Q: A tyrosine stands out among the aliphatic side chains of this site on the filamentation induced by cAMP protein Fic, from Desulfitobacteriaceae. How does the starting minibinder meet it?

The target sequence is: MSKIRSILDQQYPHFDHEKYPTVYEKAAMLWYFLTKNHCFVDGNKRVGFYAASILLKINGYSDNVDDDEAYAKAIQISCSQLTGKALDTYILELSHWLKERFPK

The starting binder is: MSEILDALLEMSDDEFEEFVSDKDIEDIVDALVIGMYFSIAENSEKYSEEKRELFRLVERIINLDPDAPDYEEERARALRDFVRSFGKFLKKI

Structure prediction before any mutation:
Amino acid sequence: MSKIRSILDQQYPHFDHEKYPTVYEKAAMLWYFLTKNHCFVDGNKRVGFYAASILLKINGYSDNVDDDEAYAKAIQISCSQLTGKALDTYILELSHWLKERFPK
Amino acid sequence: MSEILDALLEMSDDEFEEFVSDKDIEDIVDALVIGMYFSIAENSEKYSEEKRELFRLVERIINLDPDAPDYEEERARALRDFVRSFGKFLKKI
């Protein structure tokens, strides 16, 4: 099974429309879980952000993000150890961070 | 991100093939495919012909057999087609 297929299979269960109804929430969820996923070379912290950016751009949202700011956020995600409701709250806040930086 | 995409669009086919075969770049390419795949899965009904082409190209990439003797060449070609179609799509919005 290809690396991409394996990663997609790991991420597919996270796509719960009732929990993450907006594209921003789906992008935040994808960013978070890909960043925590260690399948990428040297734990590449930018992969999650790039995937989330593509998801938003294909849905018609503009990119207005400083690369250094995105990397700093990716480091914060990578260092986090959140579960349960705290994780749910963090992903919601991350979706707001994206909404401010990817306007329609 | 737009700087990376612009560089990919400007490359010759030979430069592109060498670039995507570099293990250090593979993660960036994978991120593009992953983001595209989930966007299409969320918007499968009534989408433009450009979205349909992007979806077809993503399916082509993820269904490649890594054990096939021409895997690296086929992967490079599929990714080139994907990047070109994605660039056209972004310019329309």

A: All structures and binding outcomes here are in silico predictions, not measurements. That tyrosine, target Tyr50, lies against binder Met1, Ile28 and Ala31. The binder's third helix runs across a largely hydrophobic surface that also includes target Ile4, Leu8, Ile54 and Ile58. Each variant is compared with the parent sequence, meaning the best design so far.

Q: What happens with Leu32 to Phe and Ser39 to Asp, both in the binder's third helix?

A: The variant underperforms in silico and is dropped. In the parent sequence, Leu32 rests on target Ile54, and Ser39 on target Leu55 and Ile58. The variant has no reliable placement, so its contacts are unknown. A carboxylate beside those nonpolar residues is plausibly costly, though the pair does not isolate it.

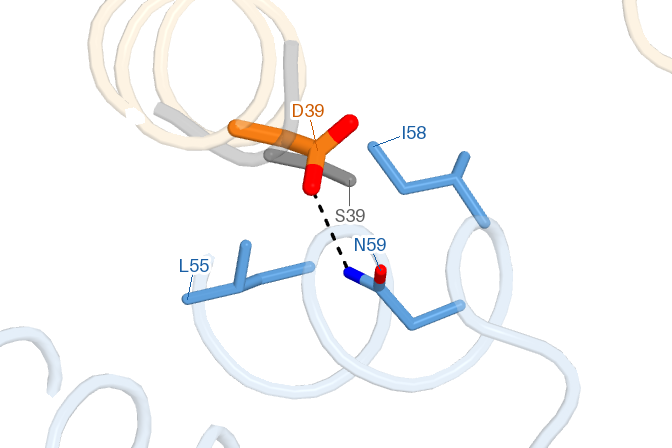
Ser39 to Asp near target Leu55, Ile58 and Asn59, with the old side chain gray, the new one orange and target residues blue. Here and below, any dashes link polar atoms that lie close in one sampled model; the text counts only contacts that most of the models share.

Q: What about Met36 to Val, in the same helix?

A: It is expected to enhance affinity, and it joins the parent sequence. Methionine lies against target Ile58, whereas valine only grazes Ile54 and Ile58. Meanwhile binder Ile34 gains contact with target Ile4, so the shorter side chain may let the helix settle more comfortably.

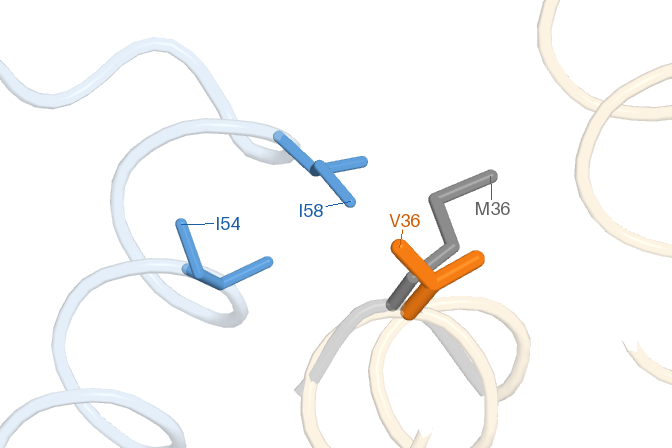
Met36 to Val beside target Ile54 and Ile58.

Q: How do Asp30 to Glu and Ile34 to Met fare?

A: The predicted effect is strongly negative, and neither is kept. Asp30 touches target Ile4, while Ile34 nestles among target Ile4, Leu8, Leu30 and Ala51. Two longer side chains, a helical turn apart, might crowd this patch, but there is no trustworthy bound structure to confirm that.

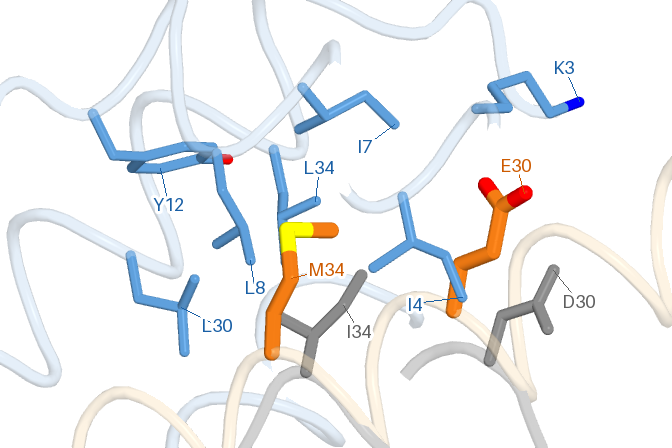
Asp30 to Glu and Ile34 to Met, with target residues including Lys3, Ile4 and Leu8.

Q: And Gly35 to Leu with Tyr37 to Phe?

A: Together they are expected to hurt greatly, so the parent sequence stands. Gly35 skims target Ala51, Ile54 and Leu55, and Tyr37 leans on target Leu8. How the variant would sit is uncertain. Leucine may need room that glycine does not, although loss of the tyrosine hydroxyl could also matter.

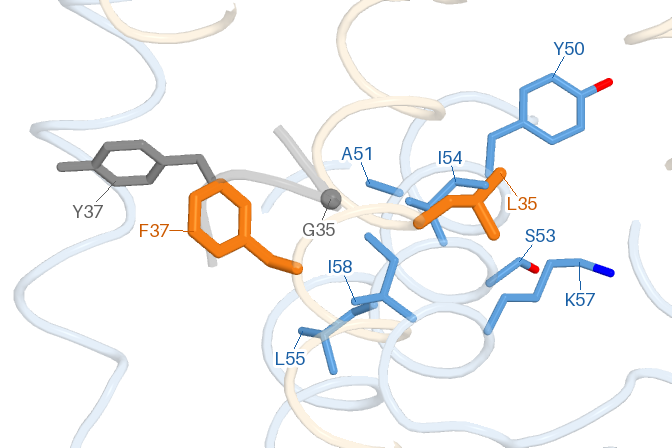
Gly35 to Leu and Tyr37 to Phe, overlaid on the earlier design's pose, with target Ala51, Ile54 and Leu55.

Q: What does Leu32 to Phe do alongside Ile93 to Gln, at the binder's C terminus?

A: This variant outperforms the parent sequence in silico and replaces it. Phe32 keeps leucine's contact with target Ile54 and also reaches Tyr50, a suitable partner for an aromatic ring. Ile93 only brushes target Lys57 and Ile58, while Gln93 hydrogen bonds to the Lys57 backbone. Either could supply the gain. Since Phe32 is acceptable here, Asp39 looks the likelier problem in the first variant.

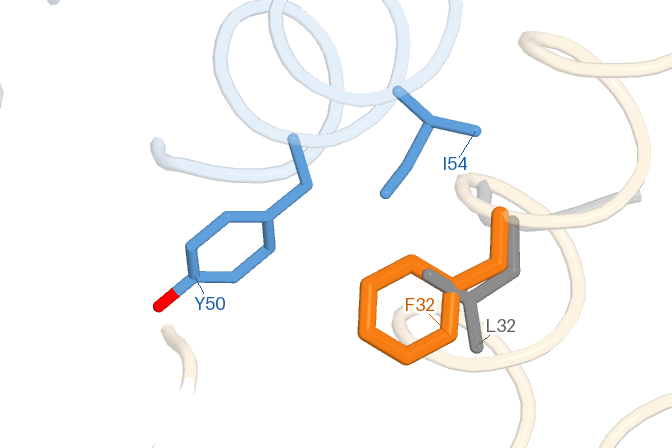
Leu32 to Phe next to target Tyr50 and Ile54.

Q: What comes of Asp24 to Glu and Ser39 to Ala, toward opposite ends of the third helix?

A: The predicted effect is positive, and both carry forward. Position 24 keeps its backbone hydrogen bond with target Asn44, and position 39 still meets target Leu55 and Ile58. Elsewhere, binder Ile40 gains target Ile58 and binder Tyr47 hydrogen bonds to target Asn59, though some contacts go, including binder Ile34 with target Leu30. Removing a hydroxyl may suit the nonpolar patch, but Glu24 could contribute too.

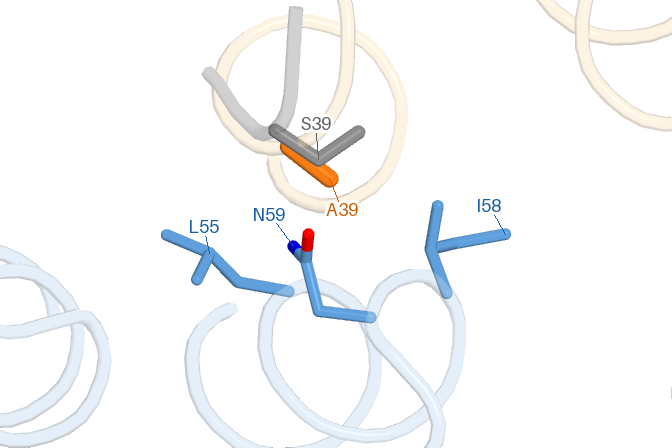
Ser39 to Ala beside target Leu55, Ile58 and Asn59.

Q: How about Tyr47 to Phe in the following loop, with Lys51 to Tyr in the fourth helix?

A: The pair is expected to reduce affinity and is set aside. Tyr47 touches target Ile58 and hydrogen bonds to Asn59, whereas phenylalanine, lacking the hydroxyl, makes no lasting contact. Lys51 lies along target Ile58 and hydrogen bonds to its backbone, but Tyr51 hardly reaches it. Losing these polar links probably explains the decline.

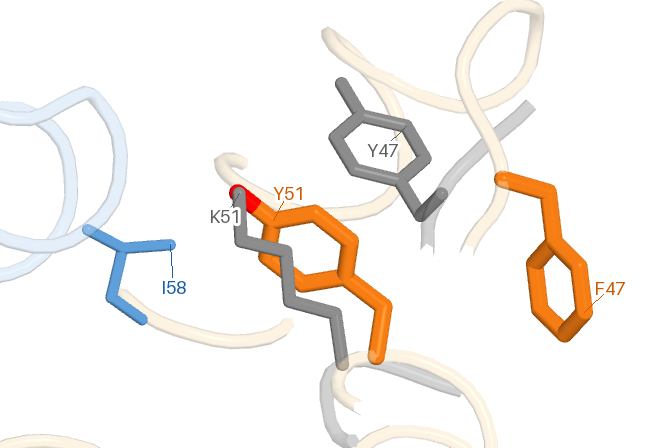
Tyr47 to Phe and Lys51 to Tyr near target Ile58, with the old binder overlaid on the new pose.

Q: And Glu3 to Lys in the first helix, with Ile34 to Leu?

A: Predicted binding is essentially unchanged, and the parent sequence stays. Binder position 3 has no stable target contact either way. Binder Leu34 keeps target Leu8 and trades Ile4 for Ile7 and the target's own Leu34. Binder Phe32 and Phe38 lose target Tyr50 and Gln11, respectively, so gains and losses may cancel.

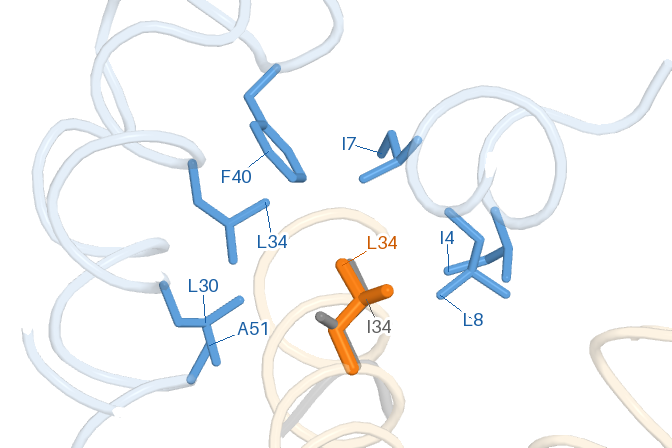
Ile34 to Leu among target Ile4, Ile7, Leu8 and Leu34.

Q: What is the effect of Gly35 to Ala with Ala39 to Ser?

A: It is predicted to be negative, so neither stays. Ala35 sits more firmly than glycine on target Ala51 and Ile54, but Ser39 loses target Leu55 and keeps only Ile58. Binder Ile40 also leaves target Ile58, and the Tyr47 hydrogen bond disappears. Both interactions arrive with the earlier alanine variant, which suggests a preference for Ala39 without clearing Ala35.

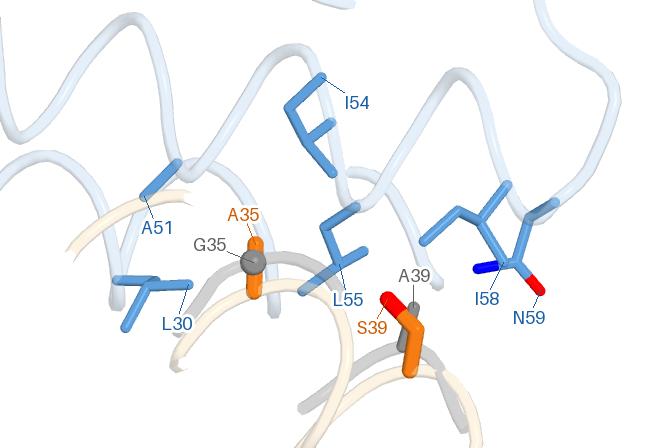
Gly35 to Ala and Ala39 to Ser, with target Ala51, Ile54, Leu55 and Ile58.

Q: What about Val33 to Trp, plus Phe86 to Tyr in the fifth helix?

A: This combination underperforms in silico and is not adopted. Trp33 adds target Leu8 to valine's contact with Ile4, and position 86 stays on target Ile54. Despite gains elsewhere, binder Asp27 loses its salt bridge to target Lys3, and binder Phe32 leaves target Tyr50. The added bulk may shift the binder away from useful interactions.

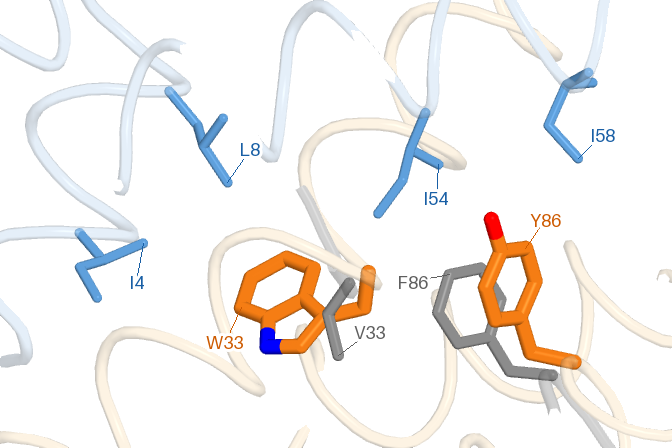
Val33 to Trp and Phe86 to Tyr, with target Ile4, Leu8, Ile54 and Ile58.

Q: How does Ile34 to Leu fare with Lys23 to Pro, at the start of the third helix?

A: The pair is expected to hurt and is discarded. Lysine and proline both just brush target Val41, and binder Leu34 again meets target Ile7, Leu8 and Leu34. The contacts do not explain the difference from the earlier neutral pairing, though proline's constraint on the backbone might.

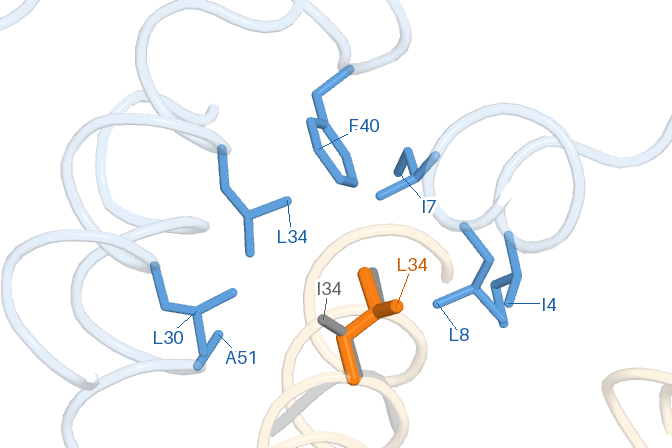
Ile34 to Leu, with target residues including Ile7, Leu8, Leu30 and Leu34.

Q: And Phe38 to Ile, with Leu90 to Gln in the fifth helix?

A: Affinity is expected to fall, so the parent sequence remains. Phe38 fills a pocket formed by target Leu8, Gln11, Tyr12, Phe15 and Leu30. Isoleucine picks up target Leu55 but misses Gln11 and Tyr12. Position 90 scarcely meets target Lys57 in either form, making the missing ring the likelier cause.

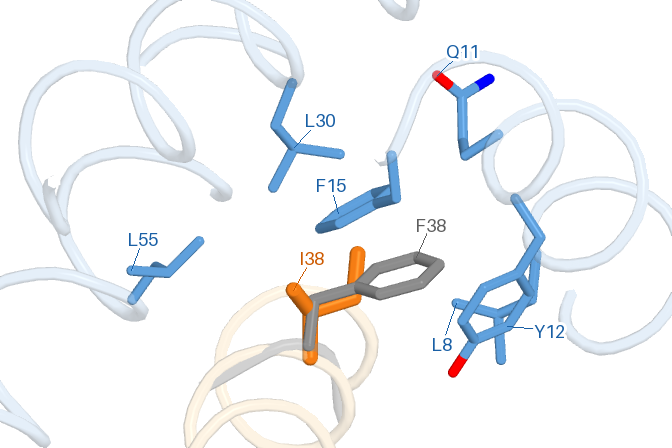
Phe38 to Ile among target Leu8, Gln11, Tyr12, Phe15, Leu30 and Leu55.

Q: What happens with Ala31 to Met and Phe38 to Leu?

A: The variant underperforms by a wide margin in silico and is rejected. Leu38 retains target Leu8, Phe15 and Leu30 but, like isoleucine, loses Gln11 and Tyr12. Met31 extends alanine's contact with target Val47 to Phe40 and Ala51. An underfilled pocket and crowding at position 31 could both contribute.

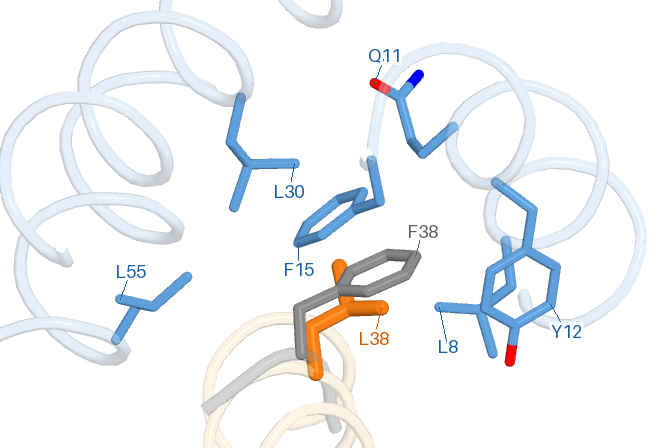
Phe38 to Leu, with target Leu8, Gln11, Tyr12, Phe15 and Leu30.

Q: What does Ile28 to Val do on its own?

A: The predicted effect is neutral, and Ile28 is retained. Both side chains rest on target Tyr50, so isoleucine's extra carbon seems to add little.

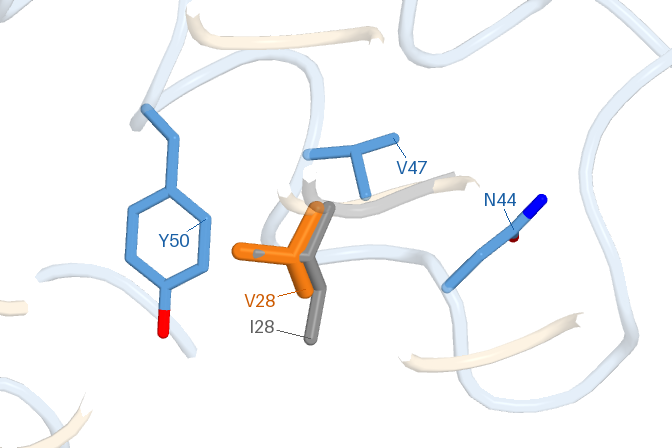
Ile28 to Val near target Asn44, Val47 and Tyr50.

Q: How about Ile34 to Met with Tyr37 to Phe?

A: They are expected to reduce affinity and are left out. Met34 gives up target Ile4, keeps Leu8 and adds Ile7, Leu34 and Phe40, while Phe37 stays on target Leu8 as tyrosine does. These contacts offer no clear cause. Each substitution also appears in an earlier unfavorable pair, but neither is seen alone.

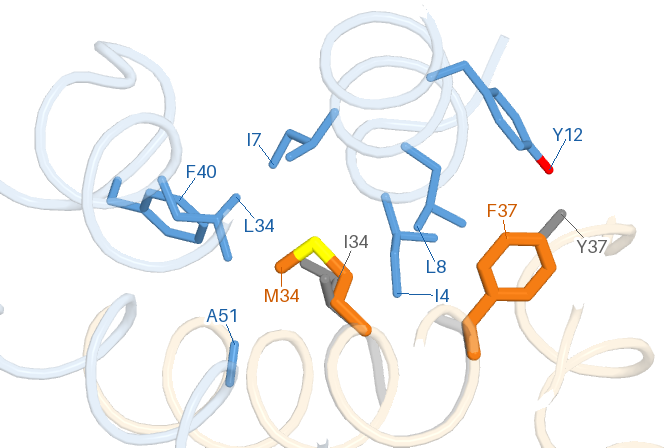
Ile34 to Met and Tyr37 to Phe, with target Ile4, Ile7, Leu8, Leu34 and Phe40.

Q: And Ala39 to Leu with Tyr47 to Phe?

A: The predicted effect is large and negative, so neither is taken up. Despite its size, Leu39 touches only target Ile58, losing alanine's contact with Leu55. Phe47 again lets go of target Ile58 and Asn59, and binder Ile40 and Lys51 no longer press against Ile58. Leucine may wedge this end of the interface apart, compounding the lost hydrogen bond.

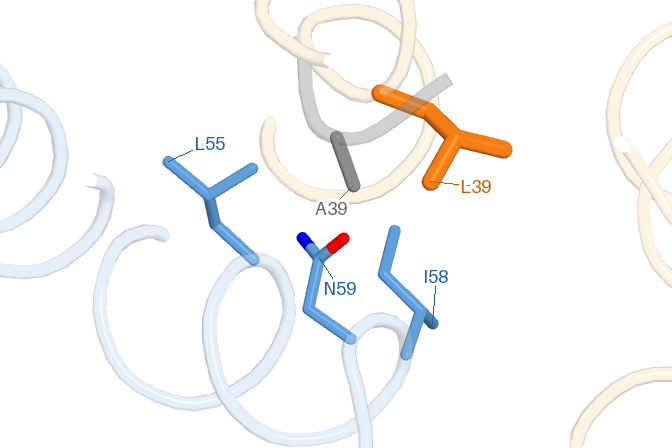
Ala39 to Leu beside target Leu55, Ile58 and Asn59.

Q: Which design is best overall?

A: It is the one combining Asp24 to Glu, Leu32 to Phe, Met36 to Val, Ser39 to Ala and Ile93 to Gln. It far outperforms the starting binder in silico, with a confidently predicted interface.

Its sequence is: MSEILDALLEMSDDEFEEFVSDKEIEDIVDAFVIGVYFAIAENSEKYSEEKRELFRLVERIINLDPDAPDYEEERARALRDFVRSFGKFLKKQ

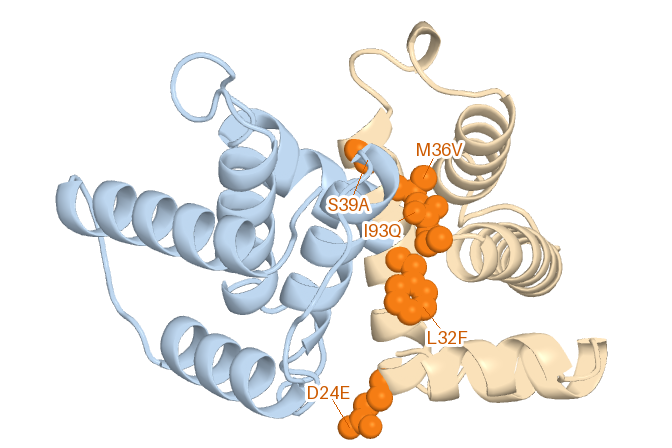
The whole final complex, with the target pale blue, the binder pale orange and side chains that differ from the start as orange spheres.

Q: What does this target want from a binder?

A: The predictions favor a hydrophobic helix face with large and small side chains in particular places. Aromatic rings suit binder position 38, in the pocket by target Tyr12 and Phe15, and position 32, against target Tyr50 and Ile54. Compact residues suit the stretch facing target Ile54, Leu55 and Ile58: glycine at 35, valine at 36 and alanine at 39. Isoleucine or valine serves at 28, and isoleucine, or perhaps leucine, at 34.

Around that core, the predictions favor polar links from binder Asp27 to target Lys3, Tyr47 to target Asn59, and Lys51 to the backbone of target Ile58. They disfavor variants with charge or bulk at 39, larger residues at 31, 33 or 35, methionine at 34, an aliphatic residue at 38, or no hydroxyl at 47. Only the substitutions at 28 and 36 are seen alone, so the other preferences are inferences from paired substitutions and modelled contacts.